Interface variants of a minibinder against FlbD

The binder covers a face of the Bacillales flagellar protein FlbD made of a helix, the loop that follows it and part of a neighbouring strand. The helix carries several glutamates at one end, nonpolar side chains along its middle, and a tyrosine and an arginine toward the other end. The loop is largely hydrophobic.

Target sequence: MIKVTRLNGKCFHINALYIDTVESLPDTTITFTNNKKIVVLEKEEEMVEAIIQFYRTVNILGFRNDVEEGT

Starting binder, a helical design of 84 residues: SLERLIKAAKDFASIMKNSINQLLKIAKDKKIRKSLKKLFKEVDKYLAEFLSSDKMSEKVKIAFKMIDVFFEINRLALIVAAQQ

The predicted pose of the binder on its target:
Amino acid sequence: MIKVTRLNGKCFHINALYIDTVESLPDTTITFTNNKKIVVLEKEEEMVEAIIQFYRTVNILGFRNDVEEGT
Amino acid sequence: SLERLIKAAKDFASIMKNSINQLLKIAKDKKIRKSLKKLFKEVDKYLAEFLSSDKMSEKVKIAFKMIDVFFEINRLALIVAAQQ
């Protein structure tokens, strides 16, 4: 989940899995996979950093090879 | 900030490469292994392009290409798990 701020100052959490594109038009515009758009106050670079951090924390199926310690 | 974005991209690439290496330890199918090695090279390529690009709009496009690679790694991980 990523916290975003609409132009009216209201904050929401959005699921980065559903983000299709991020563009400056001239404000940061997020397009979702269902083609809906929102405009946010966060800068384009801030949004892309947050999206990358979200995917960094997502567990890719079958990759957890750090056996839990102590087993 | 741009510094935080760059660090995030580097860390993401590192996690993806580690995940590929873990899959290569268990994957036996030759086509799957070849695809994993190709994705490893793509991660390095896209990170290098991300770091060398001067425009934020280009960095954004490259970041989404890296996310596409991440999804392909996940798709291959499902196939490898099903072959166990």

All structures and binding effects described here come from computation, not experiment. In the starting model, the binder's first helix runs from target Glu45 past Arg56 to Phe63, while its third helix covers target Val22, Glu44, Val48, Tyr55 and Ile60. Every mutation is in the binder, and each variant is made from and compared with the running best, initially the starting design.

I67V with I73K is predicted to reduce affinity. Binder Ile67 originally rests against target Tyr55, and binder Ile73 grazes target Ile60. The variant cannot be placed reliably on the target, so its contacts are unknown and neither mutation can be singled out.

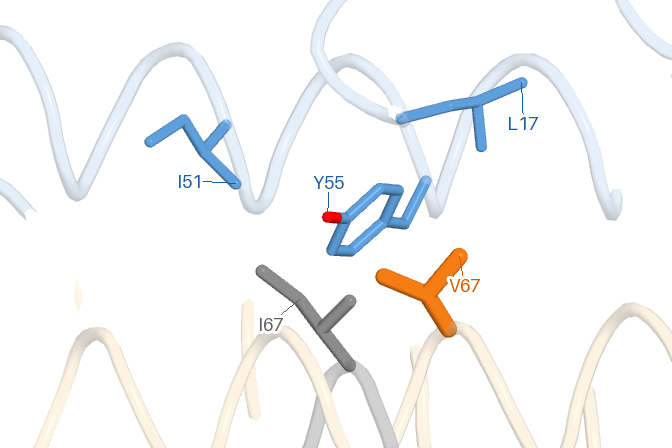
I67V near target Leu17, Ile51 and Tyr55, with the old side chain in gray, the new one in orange and target residues in blue. The close-ups each come from a single predicted structure, whose polar contacts are dashed; some don't hold up in repeat predictions, and the text doesn't count them.

L23M with I73Y seems, in the model, to diminish affinity. Binder Leu23 starts out against target Phe63, so both mutations change residues facing the hydrophobic loop. Again no dependable bound structure emerges, and the two effects cannot be separated.

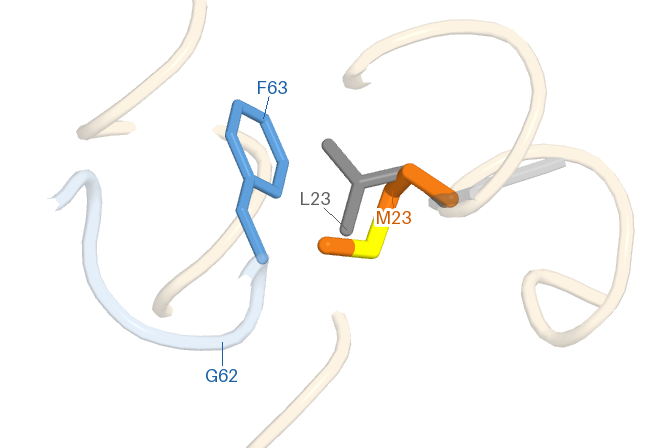
L23M near target Gly62 and Phe63, with the variant laid onto the earlier design's pose.

If the binder takes on S1Y and F70M, its predicted engagement with the target is impaired. Binder Ser1 only brushes target Glu45 and Glu49, whereas binder Phe70 lies against target Tyr55, Val58 and Ile60. Losing that ring is a plausible cause, but the mutations come together and the variant's placement is uncertain.

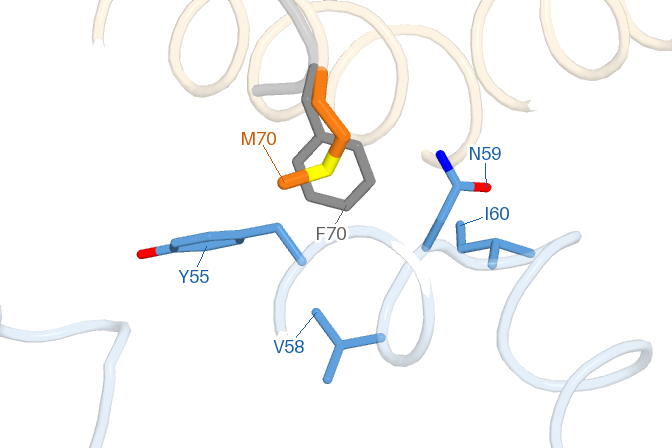
F70M with target Tyr55, Val58, Asn59 and Ile60.

Once R4V is introduced, the design is expected to be a weaker binder. Binder Arg4 forms a salt bridge with target Glu49, which valine cannot make, and valine's branched side chain is also less suited to a helix. With no trustworthy model of the complex, this variant alone cannot distinguish those explanations.

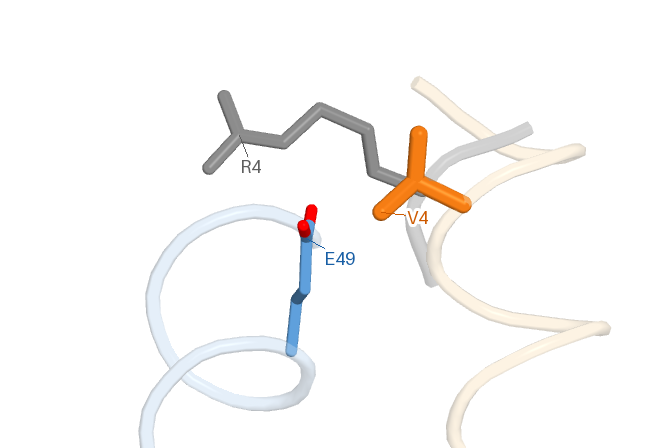
R4V beside target Glu49.

I73N is computed to be affinity-reducing, and it too yields no reliable binding arrangement. All three variants that replace binder Ile73 fare worse, and this one isolates the position. Its faint contact with target Ile60 hardly explains that, so the isoleucine may instead support the binder's own structure.

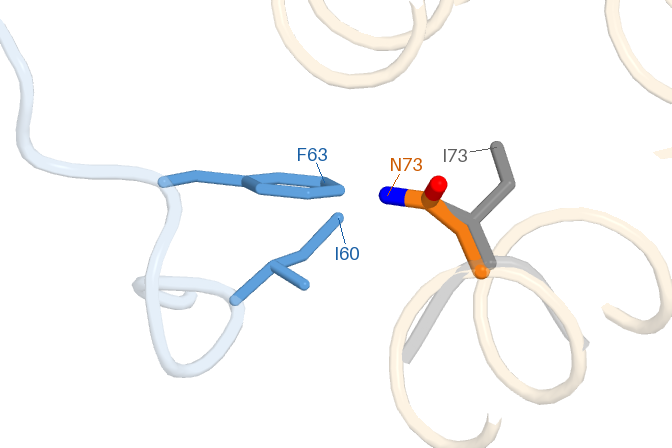
I73N near target Ile60 and Phe63, with the variant laid onto the earlier design's pose.

R4N seems to leave predicted affinity intact. Binder Asn4 loses the salt bridge and scarcely reaches target Glu49. The bridge therefore looks dispensable, and the result for R4V more likely reflects something about valine itself. The starting design remains the running best.

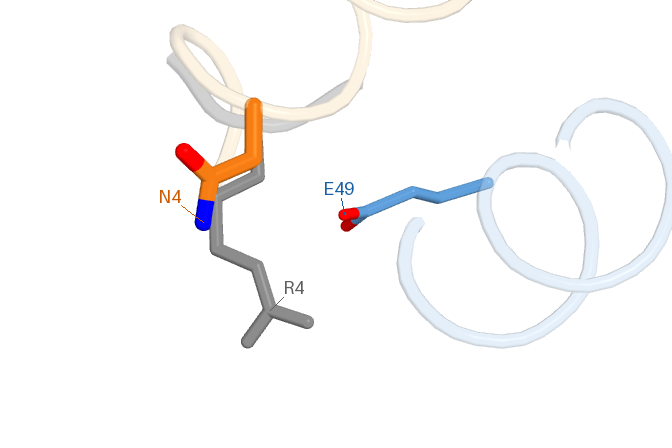
R4N beside target Glu49.

If the binder takes on I15E, its engagement is predicted to be greatly enhanced. Binder Ile15 merely leans on target Arg56, while Glu15 forms a salt bridge with it, joining binder Asp11 at the same arginine. Charge pairing probably suits this spot better than a nonpolar contact, even though binder Phe70 loses its contact with target Val58. This variant becomes the running best.

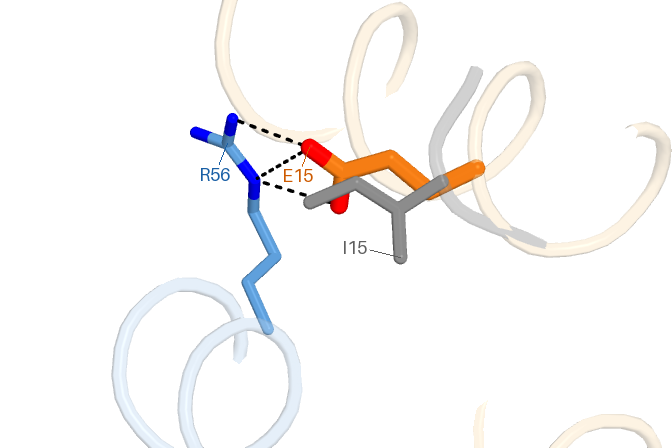
I15E beside target Arg56.

Once D11E is introduced, the modelled binding is neither tighter nor weaker. Binder Glu11 keeps both the packing and the salt bridge that Asp11 makes with target Arg56, suggesting that either length of acidic side chain serves. Asp11 stays.

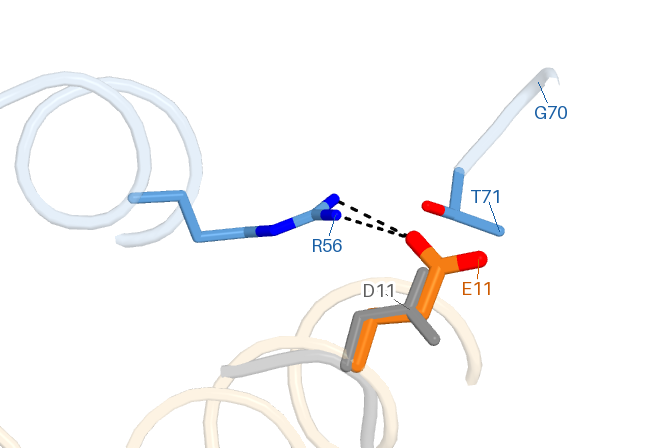
D11E with target Arg56, Gly70 and Thr71.

The prediction for R4Y is affinity-neutral. Binder Tyr4 makes only glancing contact with target Glu49, so the salt bridge again disappears at no evident cost. Binder Ser19 gains contact with target Leu61, and binder Phe70 with target Val58 and Asn59, without a net benefit. The mutation is not kept.

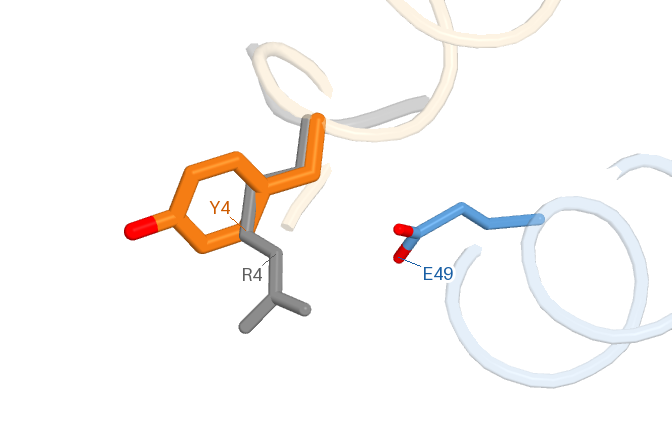
R4Y beside target Glu49.

F71K with A81L seems to enhance computed affinity. Binder Phe71 contacts target Leu17 and Tyr55, and Lys71 retains only the tyrosine contact. Binder Ala81 has no steady partner, whereas Leu81 just reaches target Ile60, Leu61 and Arg64. Nearby, binder Phe70 gains packing against target Val58 and Asn59, and binder Asn74 gains a hydrogen bond to the backbone of target Ile60. The third helix may sit better along the loop, though neither mutation can take the credit alone. Both enter the running best.

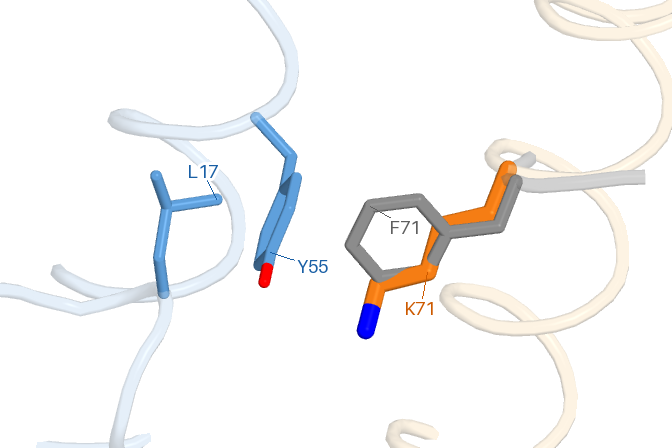
F71K with target Leu17 and Tyr55.

If the binder takes on D11L and S19Y, its engagement is expected to be impaired. Binder Leu11 still touches target Arg56 but gives up the salt bridge. Binder Ser19 hydrogen-bonds to target Asn59 and contacts Leu61; Tyr19 instead lies against target Asn59, Leu61 and Phe63 and hydrogen-bonds to the Ile60 backbone. Binder Leu81 also settles onto target Leu61. The lost charge pair may outweigh these added contacts, or the bulky tyrosine may carry its own cost.

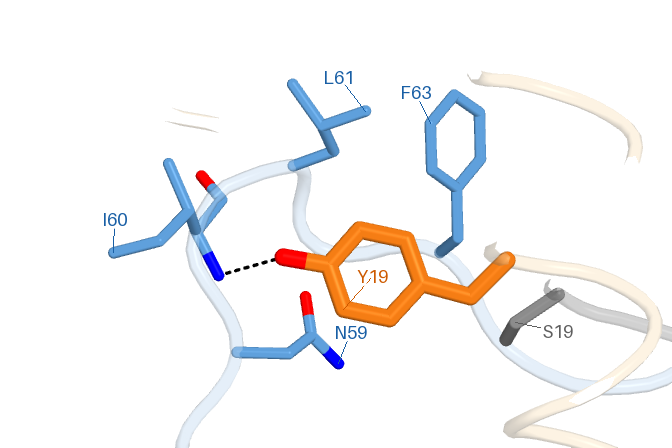
S19Y with target Asn59, Ile60, Leu61 and Phe63.

Once M56G and F70I are introduced, the design becomes a weaker binder in the model. Binder Met56 lies across target Glu44 and Glu45, while Gly56 hardly meets Glu44. Binder Ile70 keeps the phenylalanine's contacts with target Tyr55 and Asn59 but loses Val58, although binder Asn74 gains a hydrogen bond to that valine's backbone. Both mutations remove packing, and glycine tends to loosen helices, so either could be responsible.

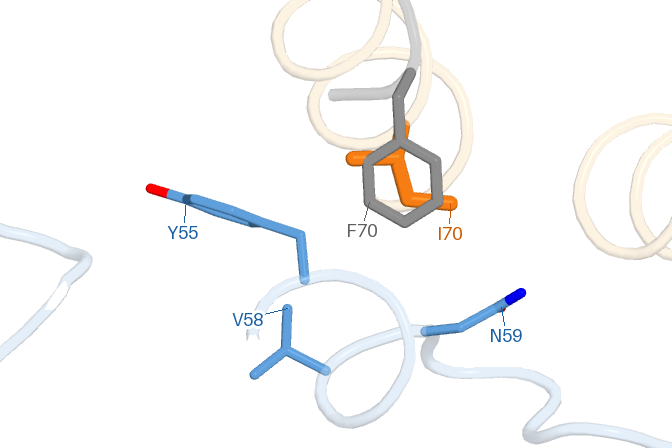
F70I with target Tyr55, Val58 and Asn59.

E15A is predicted to be affinity-reducing. Binder Ala15 has no salt bridge and little contact with target Arg56. The effect spreads to the third helix: binder Phe70 loses target Val58, and binder Asn74 and Leu78 lose their hydrogen bond and packing, respectively, with target Ile60. Since both isoleucine and alanine fare worse than glutamate, the charge is probably what matters here.

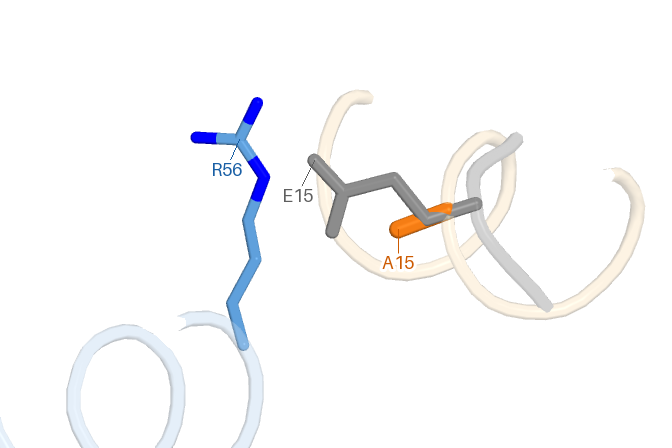
E15A beside target Arg56.

L5D seems to diminish predicted affinity sharply. Binder Leu5 nestles among target Glu45, Val48 and Glu49. Asp5 still touches the first two but brings a negative charge close to Glu49. Packing against target Arg56 also shifts from binder Asp11 to Glu15. Charge repulsion, together with poorer nonpolar cover for target Val48, is the likely explanation.

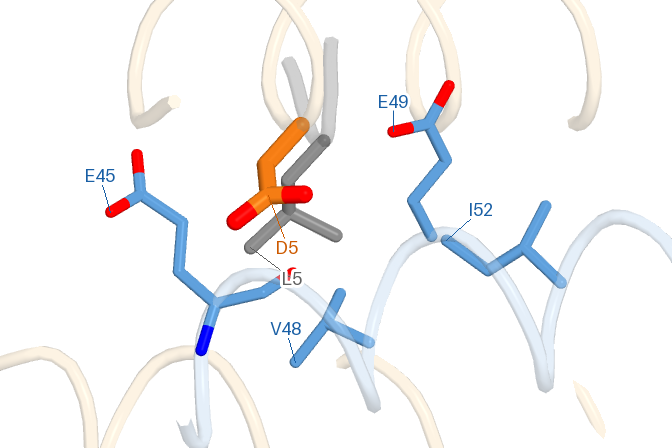
L5D with target Glu45, Val48, Glu49 and Ile52.

If the binder takes on R4N and I67V, its modelled engagement is preserved. Binder Asn4 again gives up the salt bridge to target Glu49, and binder Val67 rests on target Tyr55 as isoleucine does. This points toward I73K as the trouble in the earlier pairing with I67V, although the surrounding design has since changed. Neither mutation is kept.

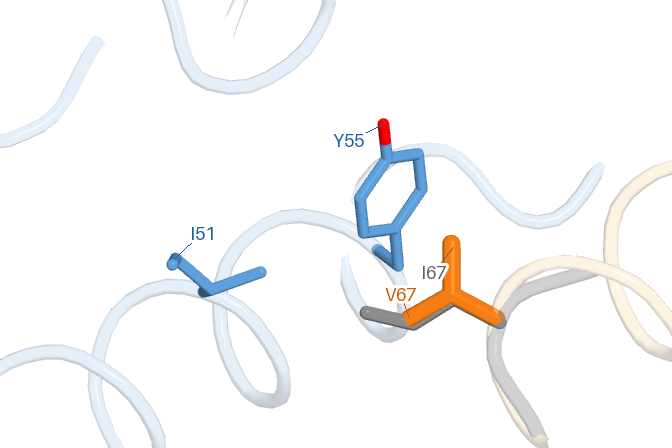
I67V with target Ile51 and Tyr55.

Once R4H and V60T are introduced, the design is predicted to be a tighter binder. Binder His4 loses the salt bridge and only skims target Glu49. Binder Thr60 keeps valine's contacts with target Val22 and Val48 and turns simple packing against target Glu44 into a hydrogen bond, while binder Met56 gains contact with target Val48. Threonine's valine-like shape and added hydroxyl offer a plausible explanation, but no variant tests it alone. Both mutations are carried forward.

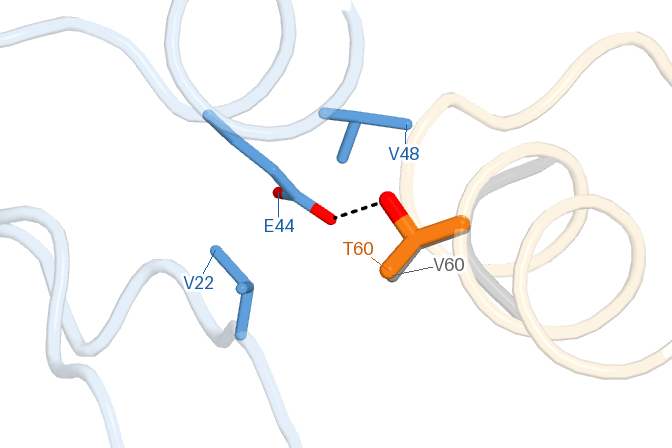
V60T with target Val22, Glu44 and Val48.

The best design overall combines R4H, I15E, V60T, F71K and A81L. It is predicted to bind far better than the start, and its interface is modelled with confidence.

Final sequence: SLEHLIKAAKDFASEMKNSINQLLKIAKDKKIRKSLKKLFKEVDKYLAEFLSSDKMSEKTKIAFKMIDVFKEINRLALIVLAQQ

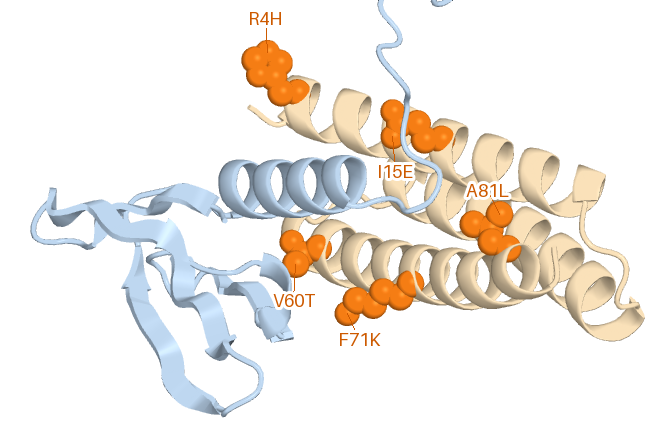
The whole final complex, with the target in pale blue, the binder in pale orange and side chains that differ from the start as orange spheres.

The predictions favor a binder that meets target Arg56 with acidic side chains. Glutamate at binder position 15 has the clearest support, and either aspartate or glutamate serves at position 11. At the acidic end of the target helix, they favor nonpolar leucine at binder position 5 over target Val48, with binder Met56 alongside and a small side chain such as threonine at position 60 that can both pack and hydrogen-bond to target Glu44.

Around target Tyr55, the favored design uses aromatic binder residues Phe12 and Phe70, isoleucine or valine at position 67, and Lys71. Binder Phe64 covers target Ile19 and Val22, though neither it nor Phe12 is varied here. Along the target loop, binder Ser19 and Asn74 supply hydrogen bonds, and binder Leu23 and Leu78 supply nonpolar packing.

The predictions argue most strongly against an acid at binder position 5, and also against removing the charge at position 15 or replacing Ile73. Variants that replace binder Phe70, Met56 or Leu23, or that combine D11L with S19Y, also fare worse, though only paired mutations test them. Binder position 4 needs no salt bridge and accepts asparagine, tyrosine or histidine, but valine there is best avoided.